# Tuning a minibinder against a hemerythrin domain protein

Target, a hemerythrin domain-containing protein from Pseudomonadota: MPNRVQWEPSFSVGHAILDDQHQHILALCNVLADHCASNDGAGDDAKFQETFDQLMAFAREHFAAEEALLVDCAYPEIEDSRHEYEEFSYLAAEIVTPENFDKLELQRFLALWWVGHILGAAKQQGPYLTA

Starting binder, 67 residues: NSSSLSSAERERARARYRVRLAELLKRVEHVEGVDGTAIRALAEVVNSPAGFRFVIRELERVLARAQ

Structure prediction before any mutation:
């Protein structure tokens, strides 16, 4: 069975723009799940790749927006936040390095990483952004 | 794919990761209040060195917080 992440009210970090962006990224993770099947040809692979590229581009935009907010409020752990995104990019790139990488592994890594970000770093950041 | 390791060497490395992963999953099972759904979902399919290292690290972090 494909493993999808449902948005829950407890995922809110108290910031409407960041919450919307988090929901969009999780929605992209779920679209990737629709295309993880290895039972058809180049069409599913192309859609998977297109969606993954969209997720990575949106993740860069999200992290830039998040960083700008954290700079504005002088968030004390901002270097940890910067390093978090560098690591995300590195791990994703490592997983997709083989030409025949496992799409389901990538999709579940993305889902776990983003849920972990939301419930970890983003939750810790929220009180500073809503003061 | 830049590895110089043989197919057998790569399979042995994955086997070592799977042993460590199984140990950590068993320990997480005994920790109350831990939601491991997404971690277990990745663990079911992980096969890349990066995937193994990430899921193992996440399990270690969960266990460290629970202690």
């Amino acid at each position: 069975m494909p493993n999808r992440v449902q948005w829950e009210p407890s995922f809110s970090v108290g910031h409407a723009i960041l919450d919307d962006q988090h929901q969009h990224i999780l929605a992209l993770c779920n679209v990737l799940a629709d295309h993880c099947a290895s039972n058809d040809g180049a069409g599913d692979d192309a859609k998977f790749q297109e969606t993954f590229d969209q997720l990575m581009a949106f993740a860069r935009e999200h992290f830039a927006a998040e960083e700008a907010l954290l700079v504005d409020c002088a968030y004390p752990e901002i270097e940890d936040s910067r390093h978090e995104y560098e690591e995300f990019s590195y791990l994703a790139a490592e997983i997709v390095t083989p030409e025949n990488f496992d799409k389901l592994e990538l999709q579940r890594f993305l889902a776990l990483w983003w849920v972990g970000h939301i419930l970890g770093a983003a939750k810790q950041q929220g009180p500073y952004l809503t003061a | 794919n830049s590895s110089s390791l043989s197919s057998a060497e790569r399979e042995r490395a994955r086997a070592r990761y799977r042993v460590r992963l199984a140990e950590l999953l068993k320990r997480v099972e005994h920790v109350e209040g831990v939601d491991g759904t997404a971690i277990r979902a990745l663990a079911e399919v992980v096969n890349s060195p990066a995937g193994f290292r990430f899921v193992i690290r996440e399990l270690e972090r969960v266990l460290a917080r629970a202690q």

The site is mostly helical. The target's Leu91, Phe109, Leu112 and Trp113 form a hydrophobic patch, bordered by Glu87, Glu94, Glu105 and Arg108. The binder covers it with helices 2 and 3 and the loop between them.

Nothing here is measured: every structure and every effect on binding comes from a model. Each round mutates the incumbent, meaning the best binder so far.

## Round 1: R53K + R57E

In helix 3, Arg53 grazes target Tyr90 and Arg57 forms a salt bridge with target Glu87. Predicted affinity after these mutations drops sharply.

No reliable pose emerges. Lysine keeps its charge, so the likelier culprit is Glu57, which would set an acid against an acid.

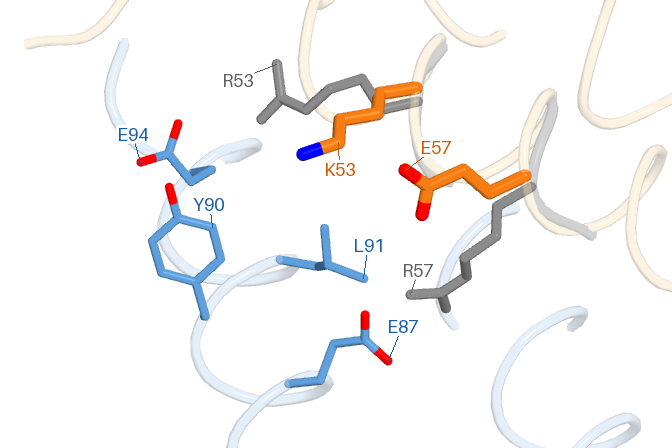
R57E + R53K overlaid on the earlier pose by target Glu87, Tyr90, Leu91 and Glu94, with old side chains gray, new ones orange and target residues blue. In every panel, a dashed line is a polar contact in that particular model; the text goes by what most predictions agree on, which may be fewer bonds.

## Round 2: N1E + A38Y

Asn1 has no lasting contact, while Ala38 in helix 2 rests on target Leu112. The pair is predicted to fall far behind the incumbent.

Tyr38 reaches target Leu112, Val115, Gly116 and Leu119, but the binder shifts, losing Ile39's contact with target Leu112 and two contacts with target Arg108. The ring may be too bulky for the original pose.

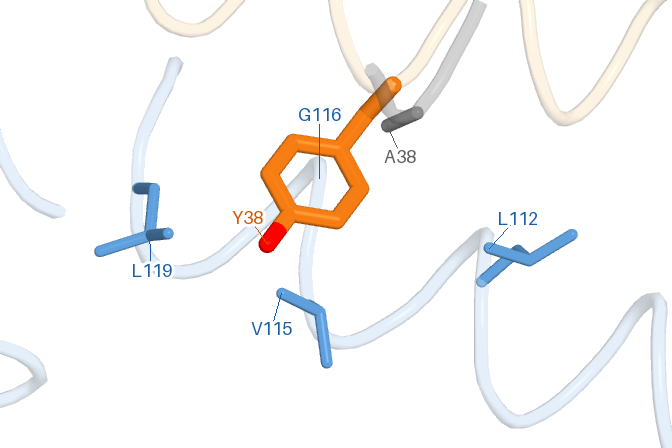
A38Y by target Leu112, Val115, Gly116 and Leu119, with the old binder overlaid on the new pose.

## Round 3: L42T + F54H

Leu42 in helix 2 lies against target Arg108, Phe109 and Leu112, and Phe54 in helix 3 covers the hydrophobic patch. With both replaced, expected binding goes down steeply.

The model cannot place the binder with confidence. Smaller, more polar side chains probably fill this greasy center poorly, though their effects can't be separated.

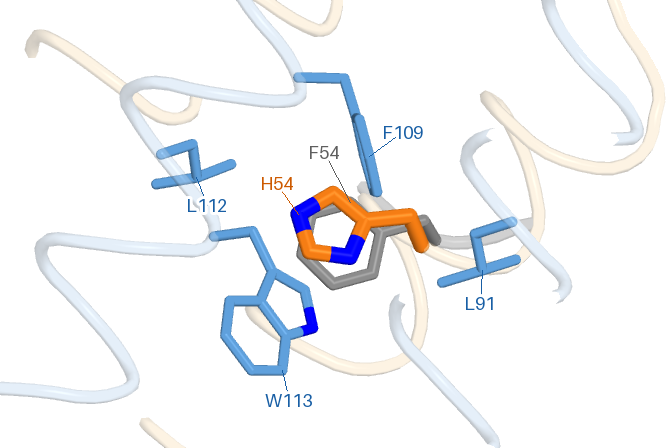
F54H with target Leu91, Phe109, Leu112 and Trp113.

## Round 4: A41G + A50R

Ala41 in helix 2 touches target Asn3 and Arg108, with a backbone hydrogen bond to the latter. Ala50 in helix 3 meets target Glu94. The modelled interface comes out much worse.

The binder moves: Gly41 only brushes target Glu105, Arg50 lies on target Tyr90, and positions 38 and 39 leave target Leu112. Glycine may loosen the helix, and arginine may not fit in alanine's space.

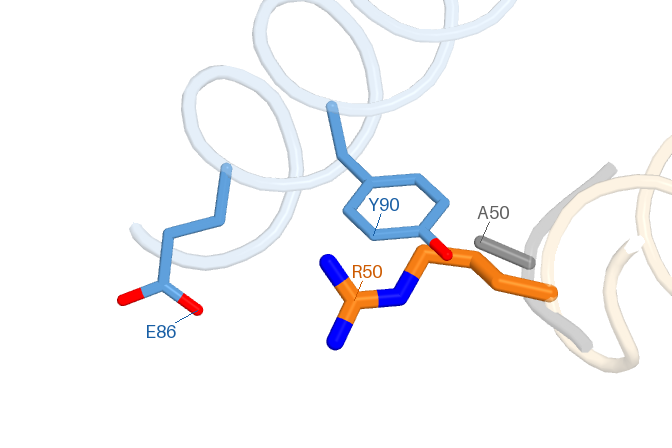
A50R by target Glu86 and Tyr90, with the old binder overlaid on the new pose.

## Round 5: A38L + A41E

Ala38 contacts only target Leu112, and Ala41 meets target Asn3 and Arg108. Predicted affinity improves, and this becomes the incumbent.

Leu38 spreads across target Val5, Ala111, Leu112 and Val115, and Glu41 rests on target Pro2 and Asn3. Binder Val34 picks up target Phe11, while Glu44 loses its salt bridge to target Arg108. Extra hydrophobic burial by leucine is a plausible explanation, but neither mutation is tested alone.

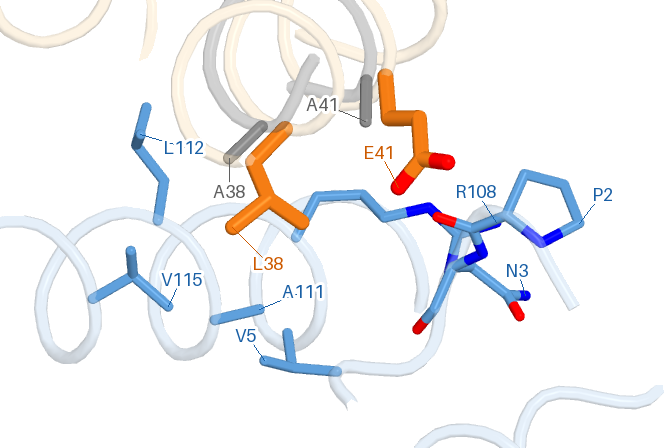
A38L + A41E with target Pro2, Asn3, Val5, Arg108, Ala111, Leu112 and Val115.

## Round 6: E41D + V46R

Glu41 sits on target Pro2 and Asn3, and Val46 in the loop skims target Glu105. This set is predicted to underperform the incumbent badly.

There is no trustworthy pose to read. Aspartate is shorter and less helix-friendly than glutamate, and arginine could disturb the loop.

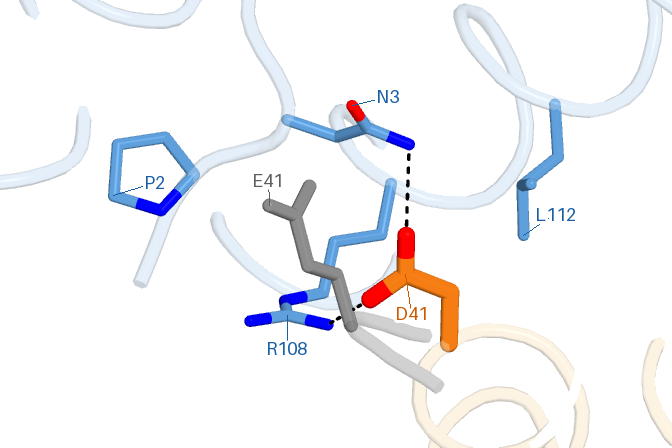
E41D with target Pro2, Asn3, Arg108 and Leu112.

## Round 7: V34S + I39P

Val34, in the loop before helix 2, touches target Phe11, and Ile39 touches target Leu112. Apply these mutations and computed binding falls a long way.

Again the placement is uncertain. Proline lacks a backbone NH and may distort helix 2, while serine gives up hydrophobic surface.

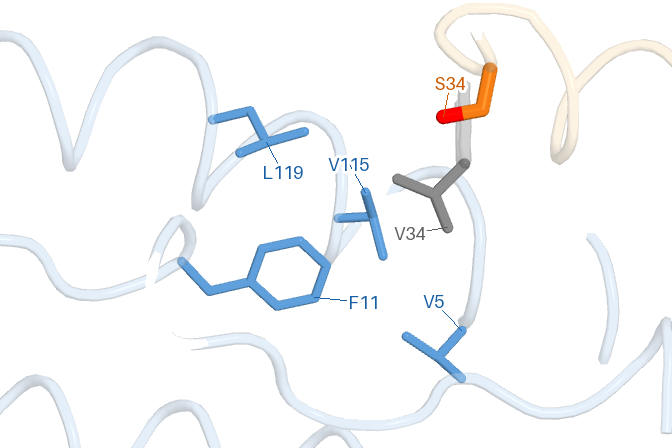
V34S overlaid on the earlier pose by target Val5, Phe11, Val115 and Leu119.

## Round 8: V34P + L38H + N47R

Val34 meets target Phe11, Leu38 covers the area around target Leu112, and the loop's Asn47 makes a backbone hydrogen bond to target Glu105. The predicted interface is far poorer than the incumbent's.

Arg47 keeps that bond and adds a salt bridge to target Asp102. However, Pro34 loses contact and His38 turns to hydrogen bond with target Asn3. The polar gains apparently don't repay the lost hydrophobic packing.

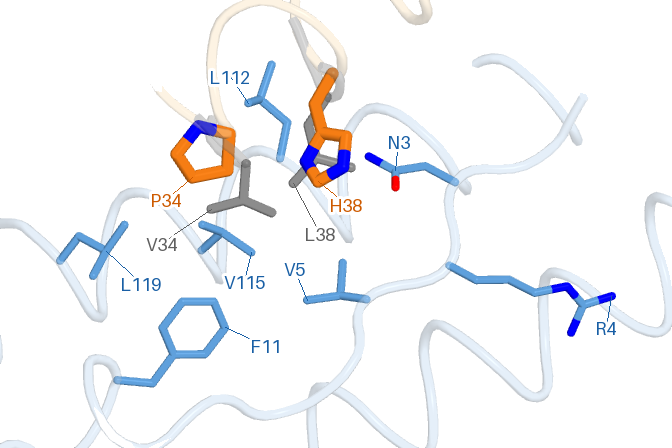
L38H + V34P with target Asn3, Arg4, Val5, Phe11, Leu112, Val115 and Leu119.

## Round 9: K26E + G36L + E41Q

Lys26 in helix 1 and Gly36 in a loop have no stable target contact. Glu41 lies on target Pro2 and Asn3. Predicted affinity rises, so all three carry forward.

Gln41 hydrogen bonds to target Asn3, packs against target Arg108 and restores the backbone bond to it. Binder Glu44 regains its salt bridge and Ala50 reaches target Leu91, though Val34 leaves target Phe11. The neutral amide may suit this spot, but Glu26 and Leu36, still off the interface, could help indirectly.

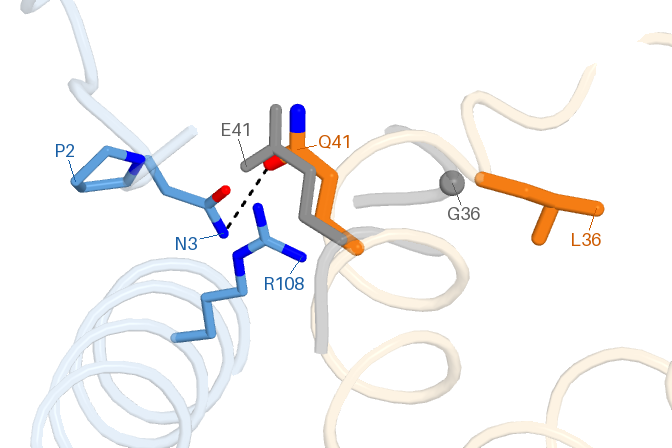
E41Q + G36L with target Pro2, Asn3 and Arg108.

## Round 10: I39H + Q41E

Ile39 touches target Leu112, and Gln41 links target Asn3 and Arg108. In the prediction, the pair roughly matches the incumbent, which stays.

His39 still meets target Leu112, while Glu41 keeps only its packing on target Asn3. Leu42 slips off target Leu112, Ala50 off target Leu91, and Glu44's salt bridge breaks. These losses cost surprisingly little, so glutamine can't simply take the credit for round 9.

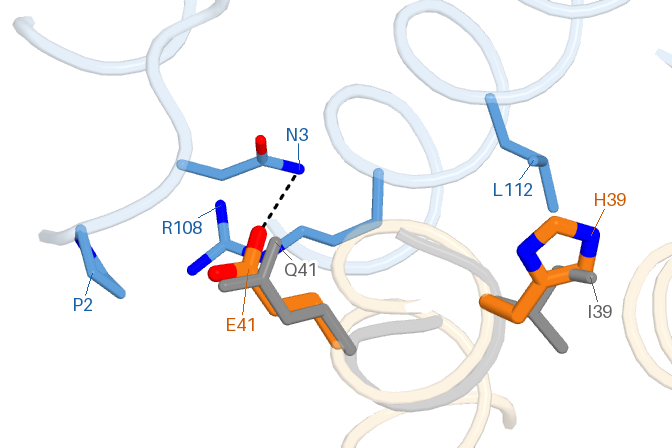
Q41E + I39H with target Pro2, Asn3, Arg108 and Leu112.

## Round 11: L42I + A50S

Leu42 contacts target Arg108, Phe109 and Leu112, and Ala50 contacts target Leu91 and Glu94. With these changes, binding is expected to weaken greatly.

Ile42 misses target Leu112, and Ser50 gives up target Leu91 while hydrogen bonding to target Glu94. Round 10 tolerates losing both contacts, so the cause may instead be isoleucine's beta-branched shape or the cost of burying serine's hydroxyl.

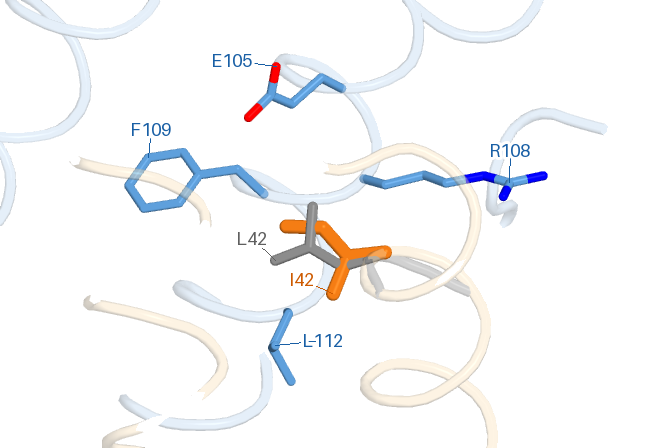
L42I with target Glu105, Arg108, Phe109 and Leu112.

## Round 12: S7P + I39H + Q41E

Ser7 in helix 1 is off the interface, Ile39 meets target Leu112, and Gln41 meets target Asn3 and Arg108. The modelled interface is about as good as the incumbent's.

Contacts resemble round 10, except that binder Glu58 reaches target Leu112 and Ala50 keeps target Leu91. Pro7 makes no contact and seems harmless this near the terminus.

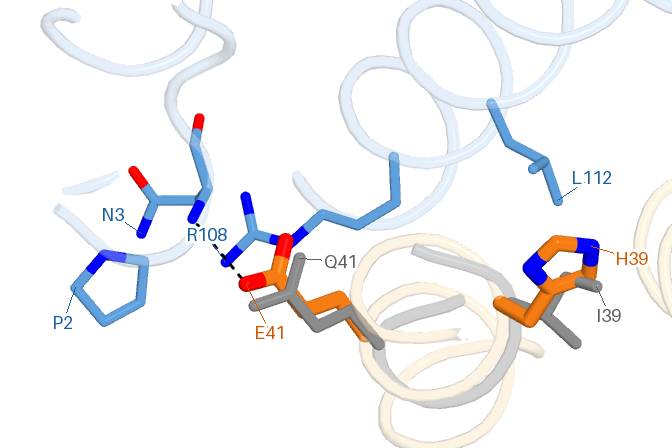
Q41E + I39H beside target Pro2, Asn3, Arg108 and Leu112.

## Round 13: S4G + V28A + V55L

Ser4 and Val28 in helix 1 and Val55 in helix 3 all lack persistent target contacts. Predicted affinity is reduced.

The only novelty is Leu55 grazing target Leu112. The contacts don't explain the loss, which might reflect the binder's internal packing.

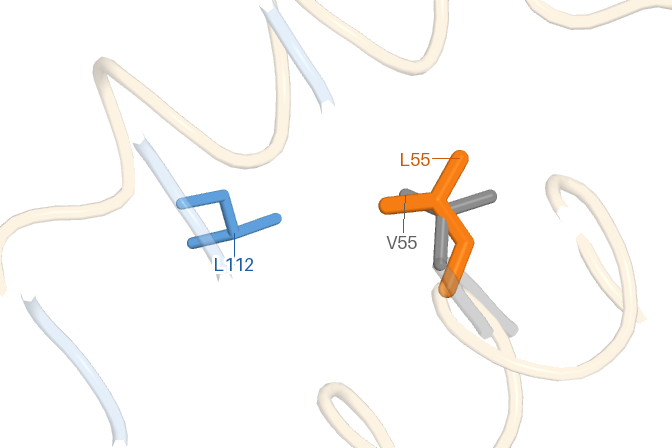
V55L beside target Leu112.

## Round 14: L38Y + V46A

Leu38 now spans target Asn3, Val5, Leu112 and Val115, and Val46 skims target Glu105. This variant is predicted to trail the incumbent by a wide margin.

Tyr38 retains only target Leu112, Gln41 leaves target Asn3, and Ala50 leaves target Leu91. Ala46 still skims target Glu105. As in round 2, the ring seems a poor fit, though tyrosine is never tested alone.

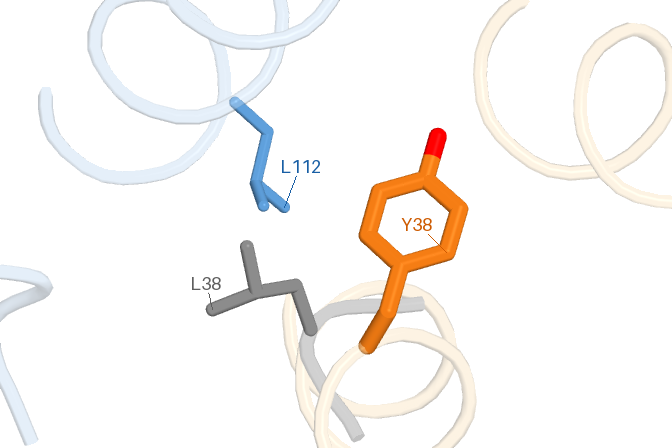
L38Y by target Leu112, with the old binder overlaid on the new pose.

## Round 15: S48Y + R53M

The loop's Ser48 hydrogen bonds to target Glu105 through both backbone and side chain. In the incumbent, Arg53 forms a salt bridge with target Glu94. Swap both and computed binding drops heavily.

Tyr48 keeps the backbone bond and leans on target Pro98, while Met53 loses contact. Leaving two target carboxylates with fewer partners is the likely cost.

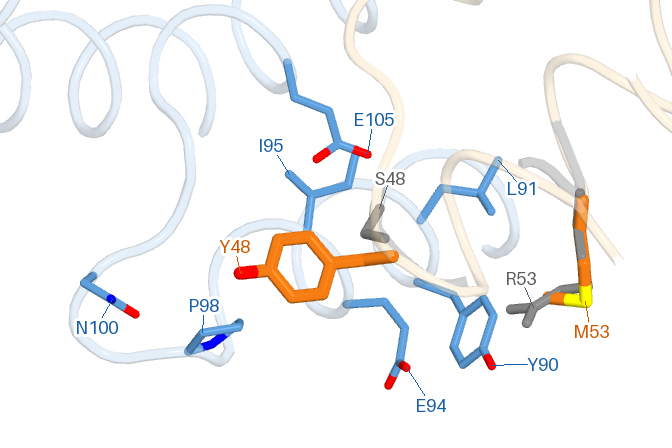
S48Y + R53M with target Tyr90, Leu91, Glu94, Ile95, Pro98, Asn100 and Glu105.

## Round 16: S2F + I39H + P49L

Ser2 has no regular contact, Ile39 touches target Leu112, and Pro49 in helix 3 brushes target Glu94. The predicted interface is roughly level with the incumbent's.

Phe2 grazes target Tyr90 and Glu94, His39 keeps target Leu112, and Leu49 makes no contact. Leu42 and Ala50 lose the same contacts as in round 10. Arg53's salt bridge goes too, suggesting that Ser48 may matter more in round 15.

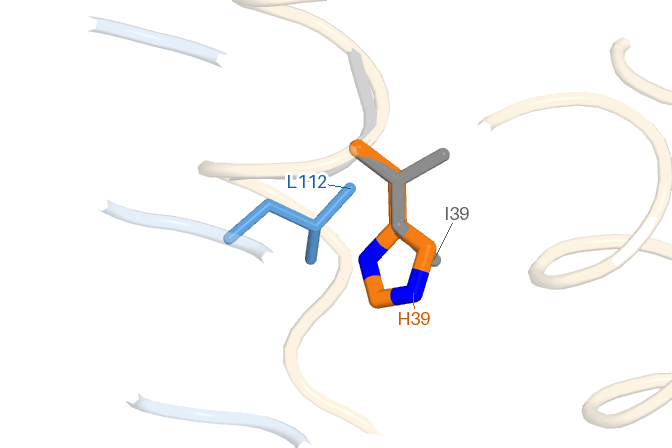
I39H beside target Leu112.

## Round 17: L5M + I39H + Q41E

Leu5 in helix 1 is off the interface, Ile39 contacts target Leu112, and Gln41 contacts target Asn3 and Arg108. Predicted affinity is essentially unchanged.

Met5 stays clear and His39 holds target Leu112. Glu41 packs against target Pro2 and Asn3, hydrogen bonding to the latter's backbone. Round 10's losses recur, again suggesting some slack along helix 2.

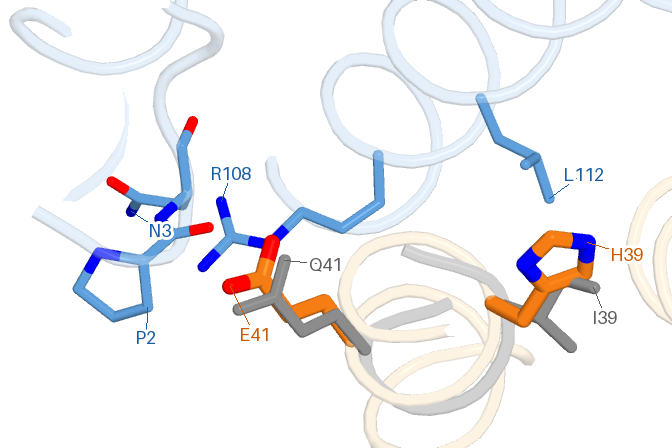
Q41E + I39H near target Pro2, Asn3, Arg108 and Leu112.

## The resulting design

The best design comes from round 9: NSSSLSSAERERARARYRVRLAELLERVEHVEGVDLTLIRQLAEVVNSPAGFRFVIRELERVLARAQ

It carries K26E + G36L + A38L + A41Q relative to the start and is predicted to bind far better, with a confidently modelled interface.

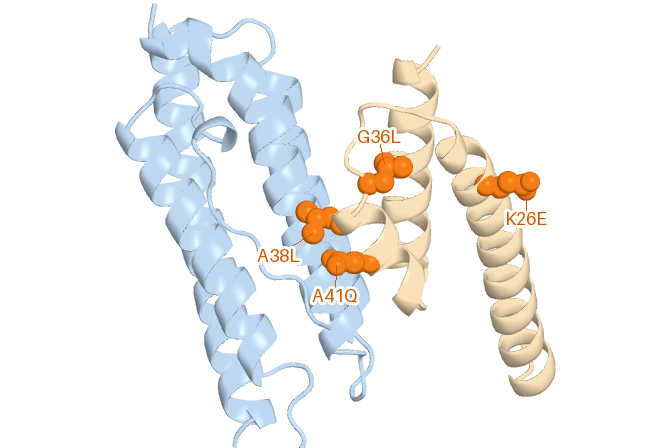
The final complex, with the target pale blue, the binder pale orange and side chains that differ from the start as orange spheres.

## What this target wants

Since mutations come in groups, single-position preferences are inferences. The predictions favor a hydrophobic center, with binder Leu42 and Phe54 over the patch around target Phe109 and Leu112. Binder Leu38 extends it toward target Val5 and Val115, and Val45 lies against target Leu104, Glu105 and Arg108.

Around the rim, they favor Ser48 and the Asn47 backbone bonding to target Glu105, Arg57 opposite target Glu87, and a small, nonpolar Ala50. Binder position 41 accepts glutamine or glutamate, and 39 accepts isoleucine or histidine. The salt bridges from binder Glu44 and Arg53 look dispensable.

The predictions argue against tyrosine or histidine at binder position 38, polar or beta-branched replacements in the center, proline at 39, glycine or aspartate at 41, and an acid at 57. They also favor keeping Val46, since both variants that replace it fare much worse.